Scientist: The surface this nanobody covers on the PemK-like protein from Eubacteriales is mostly strands and loops, with a short stretch of helix. Both chains are numbered sequentially, without an antibody numbering scheme.

Target: MITEGEIWLVNFPFEENPNQFLPRPVIVLNVDLPQILSTKVTKHDPRATDRYDTPIQYWKEANLKYPSTARVSKTVPLKLSNFIHFIGRANFNDLLKIQEMYTEFFFKHM

Starting binder: DVQLVESGGGLVQAGGSLGLSCAASGTDFSKLVAGWYRQAPGKQREMVATSSTDGRLTYADSAKGRFTISRDNAKNTVYLQMNSLKPEDTAVYYCNYASPEAYDDDDQYWGQGTQVTVSS

Predicted structure:
């Protein structure tokens, strides 16, 4: 069972390359089956051009390989069949910050 | 010096079967997630099946009940047995190995693909 705050390797659809569907890590923000709302994780620093990029402060305890950033603007609904491999669980404070940033992002882009 | 070579593709009639294999060399693949993906002309590359390092298997809805992924870590080989093939299974099939924490192409390896064509 997949729950909020879990970090998974998933088959992630790329907006910039619609013919590519690549394995990428995500953080699960909300589970409302059949939809699993998930935010892309990257090893790159937060971008100055995207205020919703959110650093993952406790990446080591989350079992991530590198210091990481949640790309809140790249949050998508996924299905259970997209989920490949469990990585770890986000620290509660990181999860809360990411969920807050997503709520702000969502309402700004309604 | 990492190499992934797919084989077993070809032309088959609907209802038939094909077994694909992917021979890998150049690193310790037992620590990587193995997968089969496919891409038909003009379509997005889609996951078909994956085999995680902890034994978890994942199948696309279109593959469940018809396809079986397996791996032999001693031979660095991942397999896809495809049964009850349909014309919509026609695609180039790619094997993939990815770090469990893969972030980008540097943590992943792809084969060059093998064509599967299913005639009606």
């Amino acid at each position: 069972m997949i729950t909020e705050g879990e970090i998974w390797l998933v088959n992630f659809p790329f907006e910039e390359n619609p013919n590519q569907f690549l394995p990428r890590p995500v953080i699960v923000l909300n589970v409302d089956l059949p939809q699993i709302l998930s935010t892309k994780v990257t090893k790159h620093d937060p971008r100055a051009t995207d205020r919703y990029d959110t650093p993952i402060q406790y990446w080591k305890e989350a079992n991530l390989k590198y210091p990481s950033t949640a790309r809140v603007s790249k949050t998508v609904p996924l299905k259970l069949s997209n989920f490949i491999h469990f990585i770890g669980r986000a620290n509660f404070n990181d999860l809360l910050k990411i969920q807050e940033m997503y709520t702000e992002f969502f309402f700004k882009h309604m | 010096d990492v190499q992934l070579v797919e084989s077993g593709g070809g032309l088959v009639q609907a209802g038939g079967s094909l077994g694909l294999s992917c021979a890998a060399s150049g690193t310790d693949f037992s620590k990587l997630v193995a997968g089969w993906y496919r891409q038909a002309p003009g379509k997005q590359r889609e996951m078909v099946a994956t085999s995680s390092t902890d034994g978890r298997l994942t199948y696309a809805d279109s593959a469940k009940g018809r396809f079986t992924i397996s791996r032999d870590n001693a031979k660095n080989t991942v397999y896809l047995q495809m049964n009850s093939l349909k014309p919509e299974d026609t695609a180039v099939y790619y094997c993939n190995y990815a770090s469990p924490e893969a972030y980008d192409d540097d943590d992943q390896y792809w084969g060059q693909g093998t064509q599967v064509t299913v005639s009606s």

Colleague: The binder's CDR2 lies along target residues S81 to H85, its CDR3 reaches R24, K43 and Y66, and its framework meets the region around P23. All structures and binding outcomes here are computed, not measured.

Scientist: Each step starts from the best design so far, the parent. What is the verdict on T50L with S52Y?

Colleague: Highly detrimental, by prediction. In CDR2, T50 rests on target I84, while S52 hydrogen-bonds to that residue's backbone and touches H85. The variant has no reliable pose. Tyrosine may crowd the site, but the two substitutions cannot be separated.

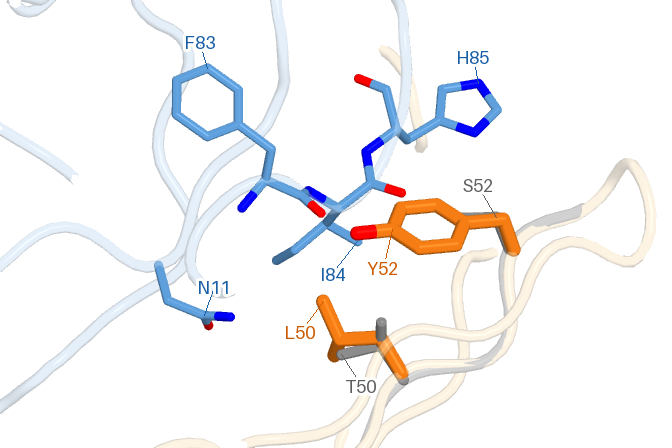
T50L and S52Y, laid onto the parent's pose near target I84 and H85, with old side chains gray, new ones orange and target residues blue. Here and below, any dashes link polar atoms that lie close in one sampled model; the text goes by what most predictions agree on, which may be fewer bonds.

Scientist: Is T50W favourable or unfavourable for binding?

Colleague: Neither; it looks neutral in the model. Tryptophan keeps the contact with target I84 and extends to P23, which binder A102 now touches too. The large ring seems to fit without adding much, so the parent stays.

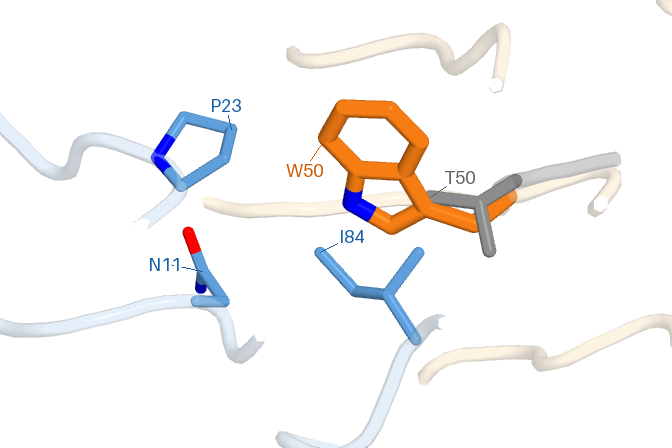
T50W beside target P23 and I84.

Scientist: Would you expect P100V with E101Q to loosen the binder's hold?

Colleague: No, the predicted hold tightens, making this the new parent. In CDR3, valine meets target H85 as proline did. Glutamate only leaned on target K65, whereas glutamine hydrogen-bonds to the N63 and K65 backbones and also contacts L64 and I87. An amide can donate hydrogen bonds, which a carboxylate cannot. That may explain the gain, though both substitutions came together and binder D61 also gains a salt bridge to target K79.

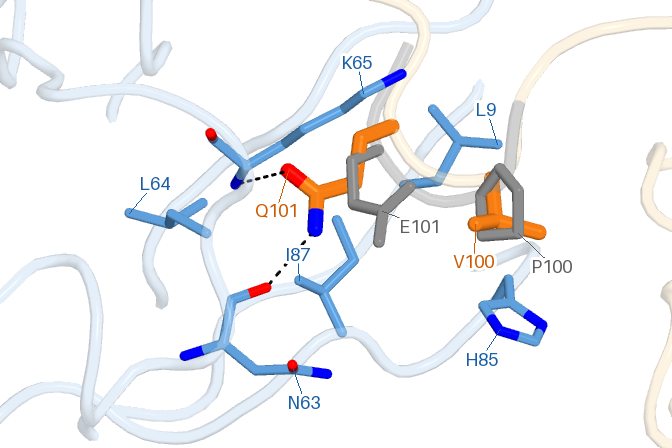
P100V and E101Q near target N63, K65, H85 and I87.

Scientist: Where does R56G with T58N stand relative to the parent?

Colleague: Behind it in predicted binding. Glycine gives up this CDR2 arginine's contact with target W8 and its hydrogen bond to the F83 backbone. N58 keeps threonine's contacts and adds a bond to the target's S81 backbone, but binder D105 loses its salt bridge to target R24. Neither substitution can be blamed alone.

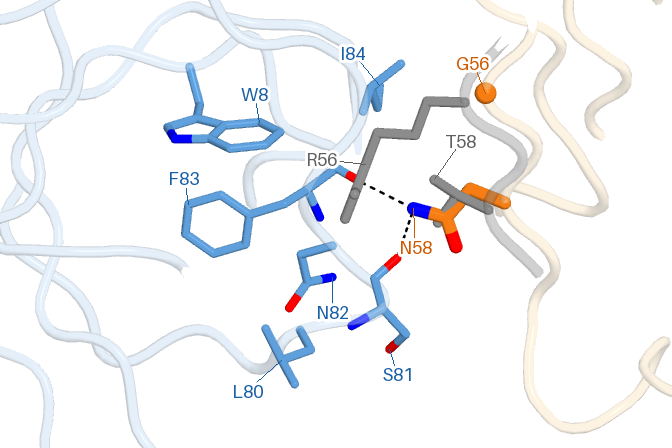
R56G and T58N near target W8, S81 and F83.

Scientist: Your verdict on S52G with D104N?

Colleague: Severely detrimental in the prediction, with no dependable pose. In this parent, S52 hydrogen-bonds to target H85, and D104 in CDR3 pairs with target K43. Glycine removes the hydroxyl and asparagine the charge, so either could be responsible.

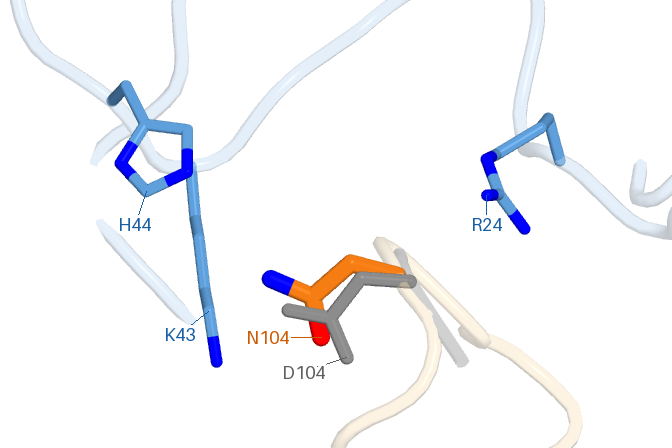
D104N near target R24, K43 and H44.

Scientist: Does Q101T help or hurt?

Colleague: Neither, according to the model, so Q101 stays. The shorter threonine keeps only target I87 and loses both backbone hydrogen bonds. Binder D105 also releases target R24, but D106 and D107 form salt bridges with target K43 and K65, perhaps compensating.

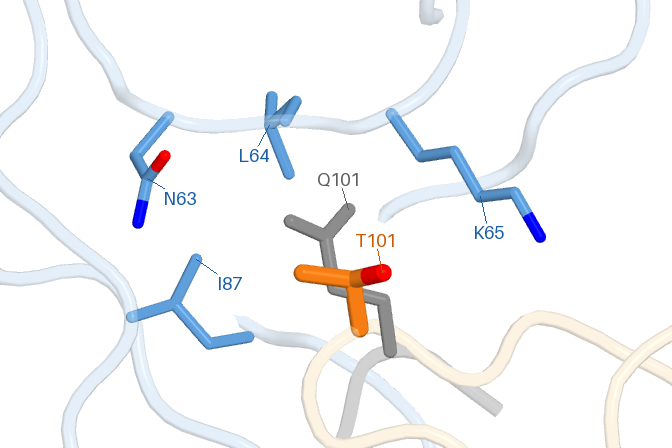
Q101T near target N63, L64, K65 and I87.

Scientist: Should Y103P with D104G loosen the hold?

Colleague: Yes, it is predicted to loosen. The CDR3 tyrosine sits among target P25, V41, T42, K43 and Y66, and its backbone hydrogen-bonds to R24. Proline retains only P25, while glycine hardly reaches K43. Losing the ring and the salt bridge together probably explains the drop.

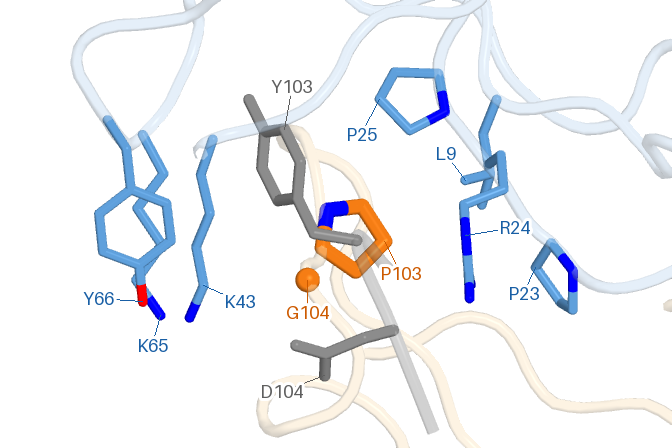
Y103P and D104G near target R24, P25, K43 and Y66.

Scientist: How does R56G with A98M compare with the parent?

Colleague: Level in predicted binding, so neither is kept. Glycine again abandons target W8 and F83, while methionine in CDR3 keeps alanine's contact with target P23 and adds L9. That extra nonpolar contact may offset the loss, or R56 may matter little.

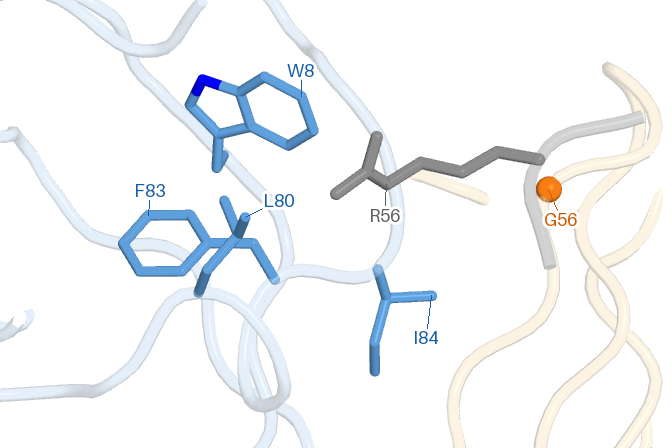
R56G near target W8 and F83.

Scientist: And the verdict on V100I?

Colleague: Detrimental, as computed. Both side chains lie against target H85, so the contacts do not explain it. The extra carbon may fit poorly, and valine stays.

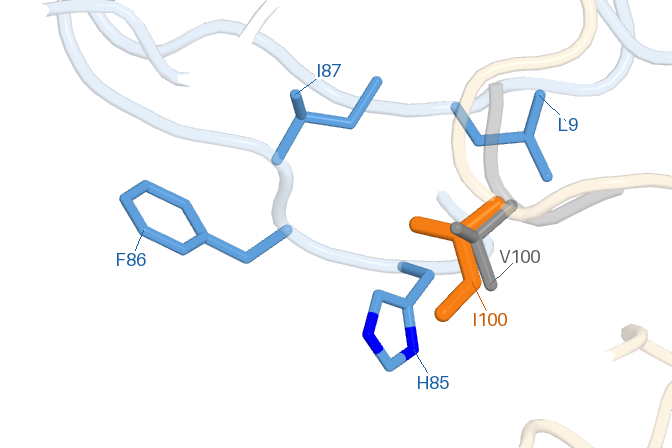
V100I near target L9, H85 and I87.

Scientist: Is T50R favourable or unfavourable?

Colleague: Strongly unfavourable, by prediction. Arginine still touches target I84, but binder D54, R56 and D61 lose their links to target H85, F83 and K79, respectively. Since tryptophan is tolerated here, the likelier problem is a positive charge against a nonpolar patch.

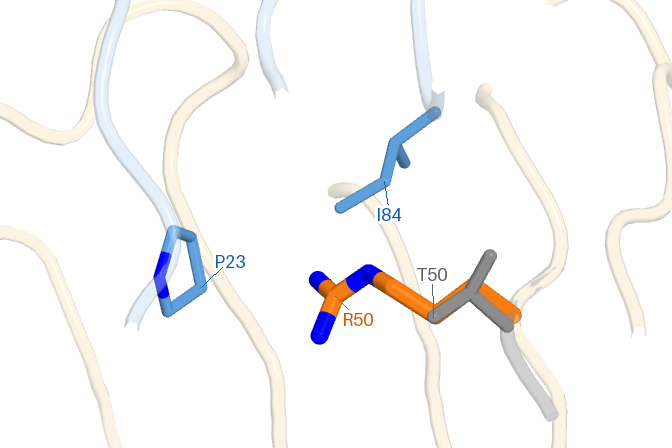
T50R beside target P23 and I84.

Scientist: Would S52T weaken the grip?

Colleague: Yes, the predicted grip weakens sharply, and no trustworthy pose emerges. Threonine keeps the hydroxyl that serine offers target H85 and adds just a methyl group. That suggests a tight site with little room for branching.

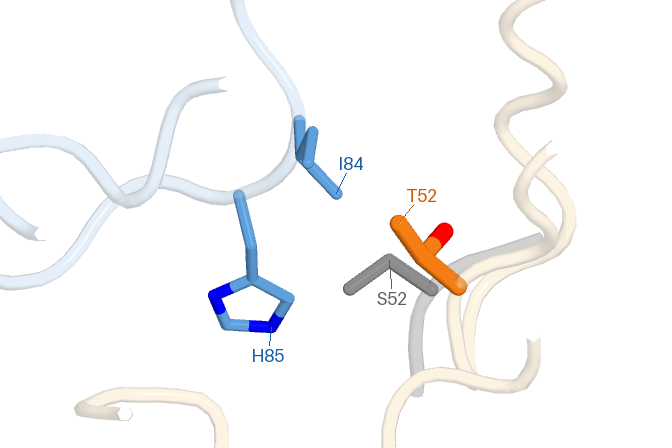
S52T beside target I84 and H85.

Scientist: Where does Y103F stand?

Colleague: Ahead in predicted binding, and it becomes the parent. Phenylalanine keeps the ring's contacts with target P25, V41, T42, K43 and Y66, losing only the hydrogen bond to S68. The pocket seems to reward the ring itself, and the hydroxyl may not repay the cost of leaving water.

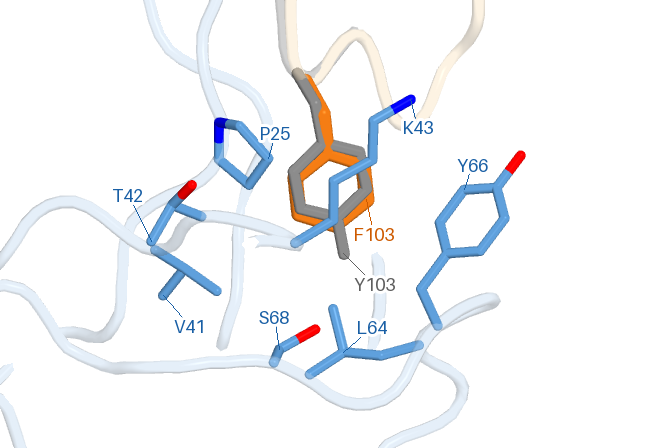
Y103F among target P25, V41, K43, Y66 and S68.

Scientist: What is the verdict on S99K?

Colleague: Beneficial in the model, so it is carried forward. Serine in CDR3 only grazes target L9 and K65, and lysine only L9. The contacts offer no explanation for the gain.

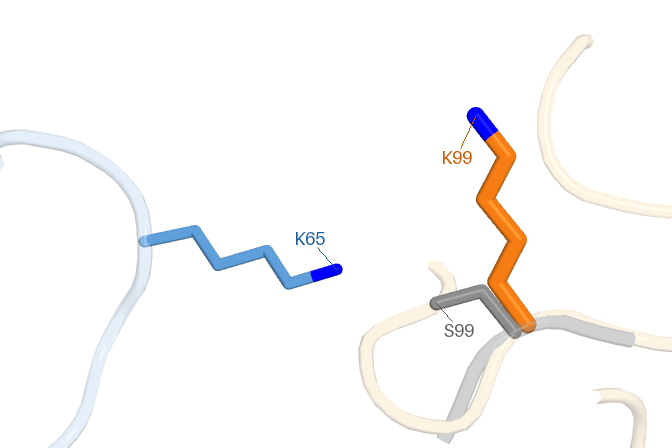
S99K near target K65.

Scientist: Is D104F good or bad for binding?

Colleague: The prediction is very unfavourable. Phenylalanine lies against target K43 and H44 but cannot form aspartate's salt bridge. This lone substitution suggests that charge pairing matters more here than bulk, consistent with the asparagine and glycine variants.

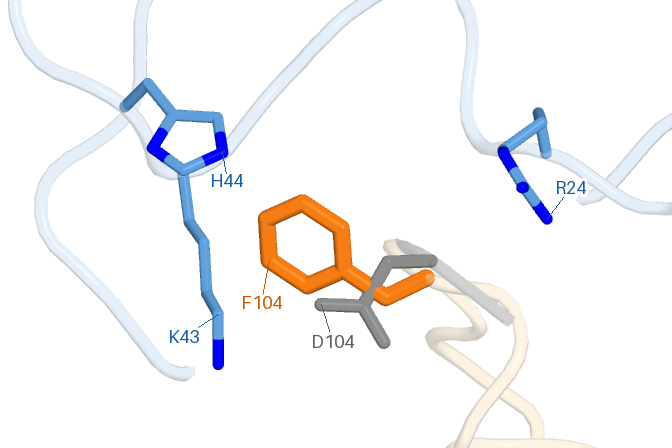
D104F near target R24, K43 and H44.

Scientist: Would you expect T50W with D54Y to loosen the hold?

Colleague: No, the modelled hold tightens, and both enter the parent. W50 again spans target P23 and I84. In CDR2, aspartate touched only target H85, whereas tyrosine adds contact with F86 and a hydrogen bond to its backbone. Binder V33 and Y37 gain contacts too, while S52 loses its hydrogen bond to H85. T50W alone was neutral in an earlier parent, which hints at Y54, but the pair may cooperate.

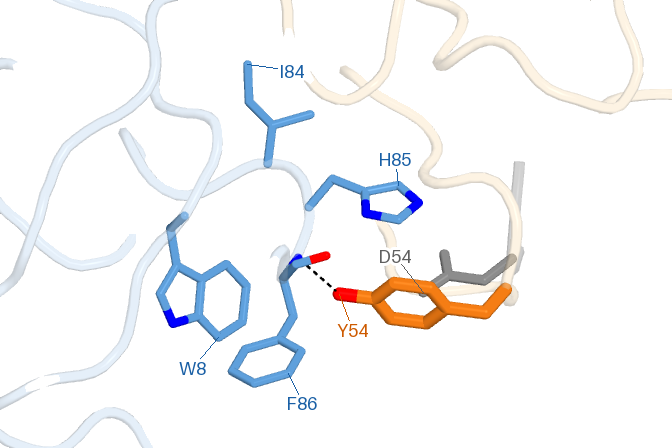
D54Y near target I84, H85 and F86.

Scientist: How does N96S stand against the parent?

Colleague: Ahead, by prediction, and it is kept. Neither residue makes lasting target contact from this spot at the base of CDR3. Binder Y37 gains a hydrogen bond to the target's F21 backbone, so the smaller serine may help indirectly by letting the framework settle.

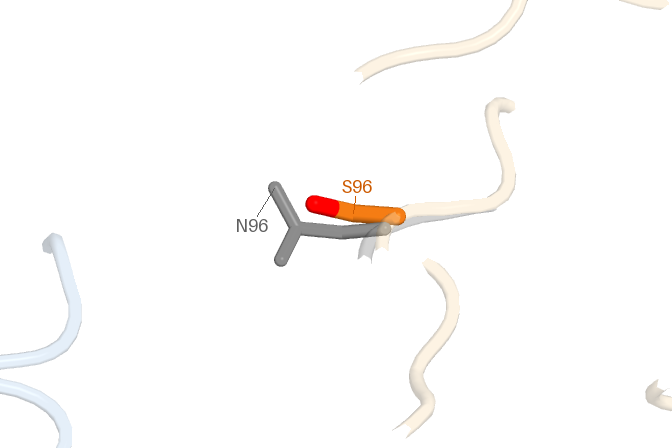
N96S, with no target residue close enough to be drawn.

Scientist: Which design comes out best overall?

Colleague: That one, carrying T50W, D54Y, N96S, S99K, P100V, E101Q and Y103F. It is predicted to bind far better than the start, with a confidently modelled interface.

Final binder: DVQLVESGGGLVQAGGSLGLSCAASGTDFSKLVAGWYRQAPGKQREMVAWSSTYGRLTYADSAKGRFTISRDNAKNTVYLQMNSLKPEDTAVYYCSYAKVQAFDDDDQYWGQGTQVTVSS

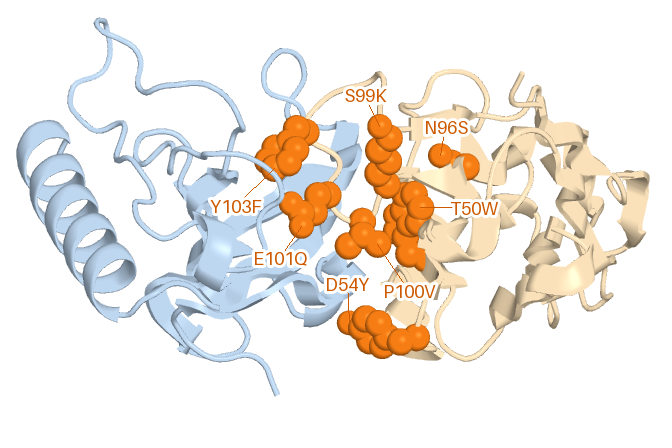
The final complex, with the target pale blue, the binder pale orange and side chains that differ from the start as orange spheres.

Scientist: So what does this target want from a binder?

Colleague: The predictions favour close packing around target I84 and H85, with a small serine at binder position 52, valine over isoleucine at 100, and aromatic rings at 50 and 54 as a pair. In CDR3, they favour phenylalanine at 103 for the pocket between target P25 and Y66, and aspartate at 104 against target K43. Glutamine at 101 suits the target backbone at N63 and K65, though threonine does about as well. Serine at 96 and lysine at 99 are preferred despite little direct contact.

They argue against arginine at 50, branching at 52 and trading the acid at 104 for bulk. Extra contacts alone do not ensure better predicted binding; each side chain has to suit the size and charge of its site.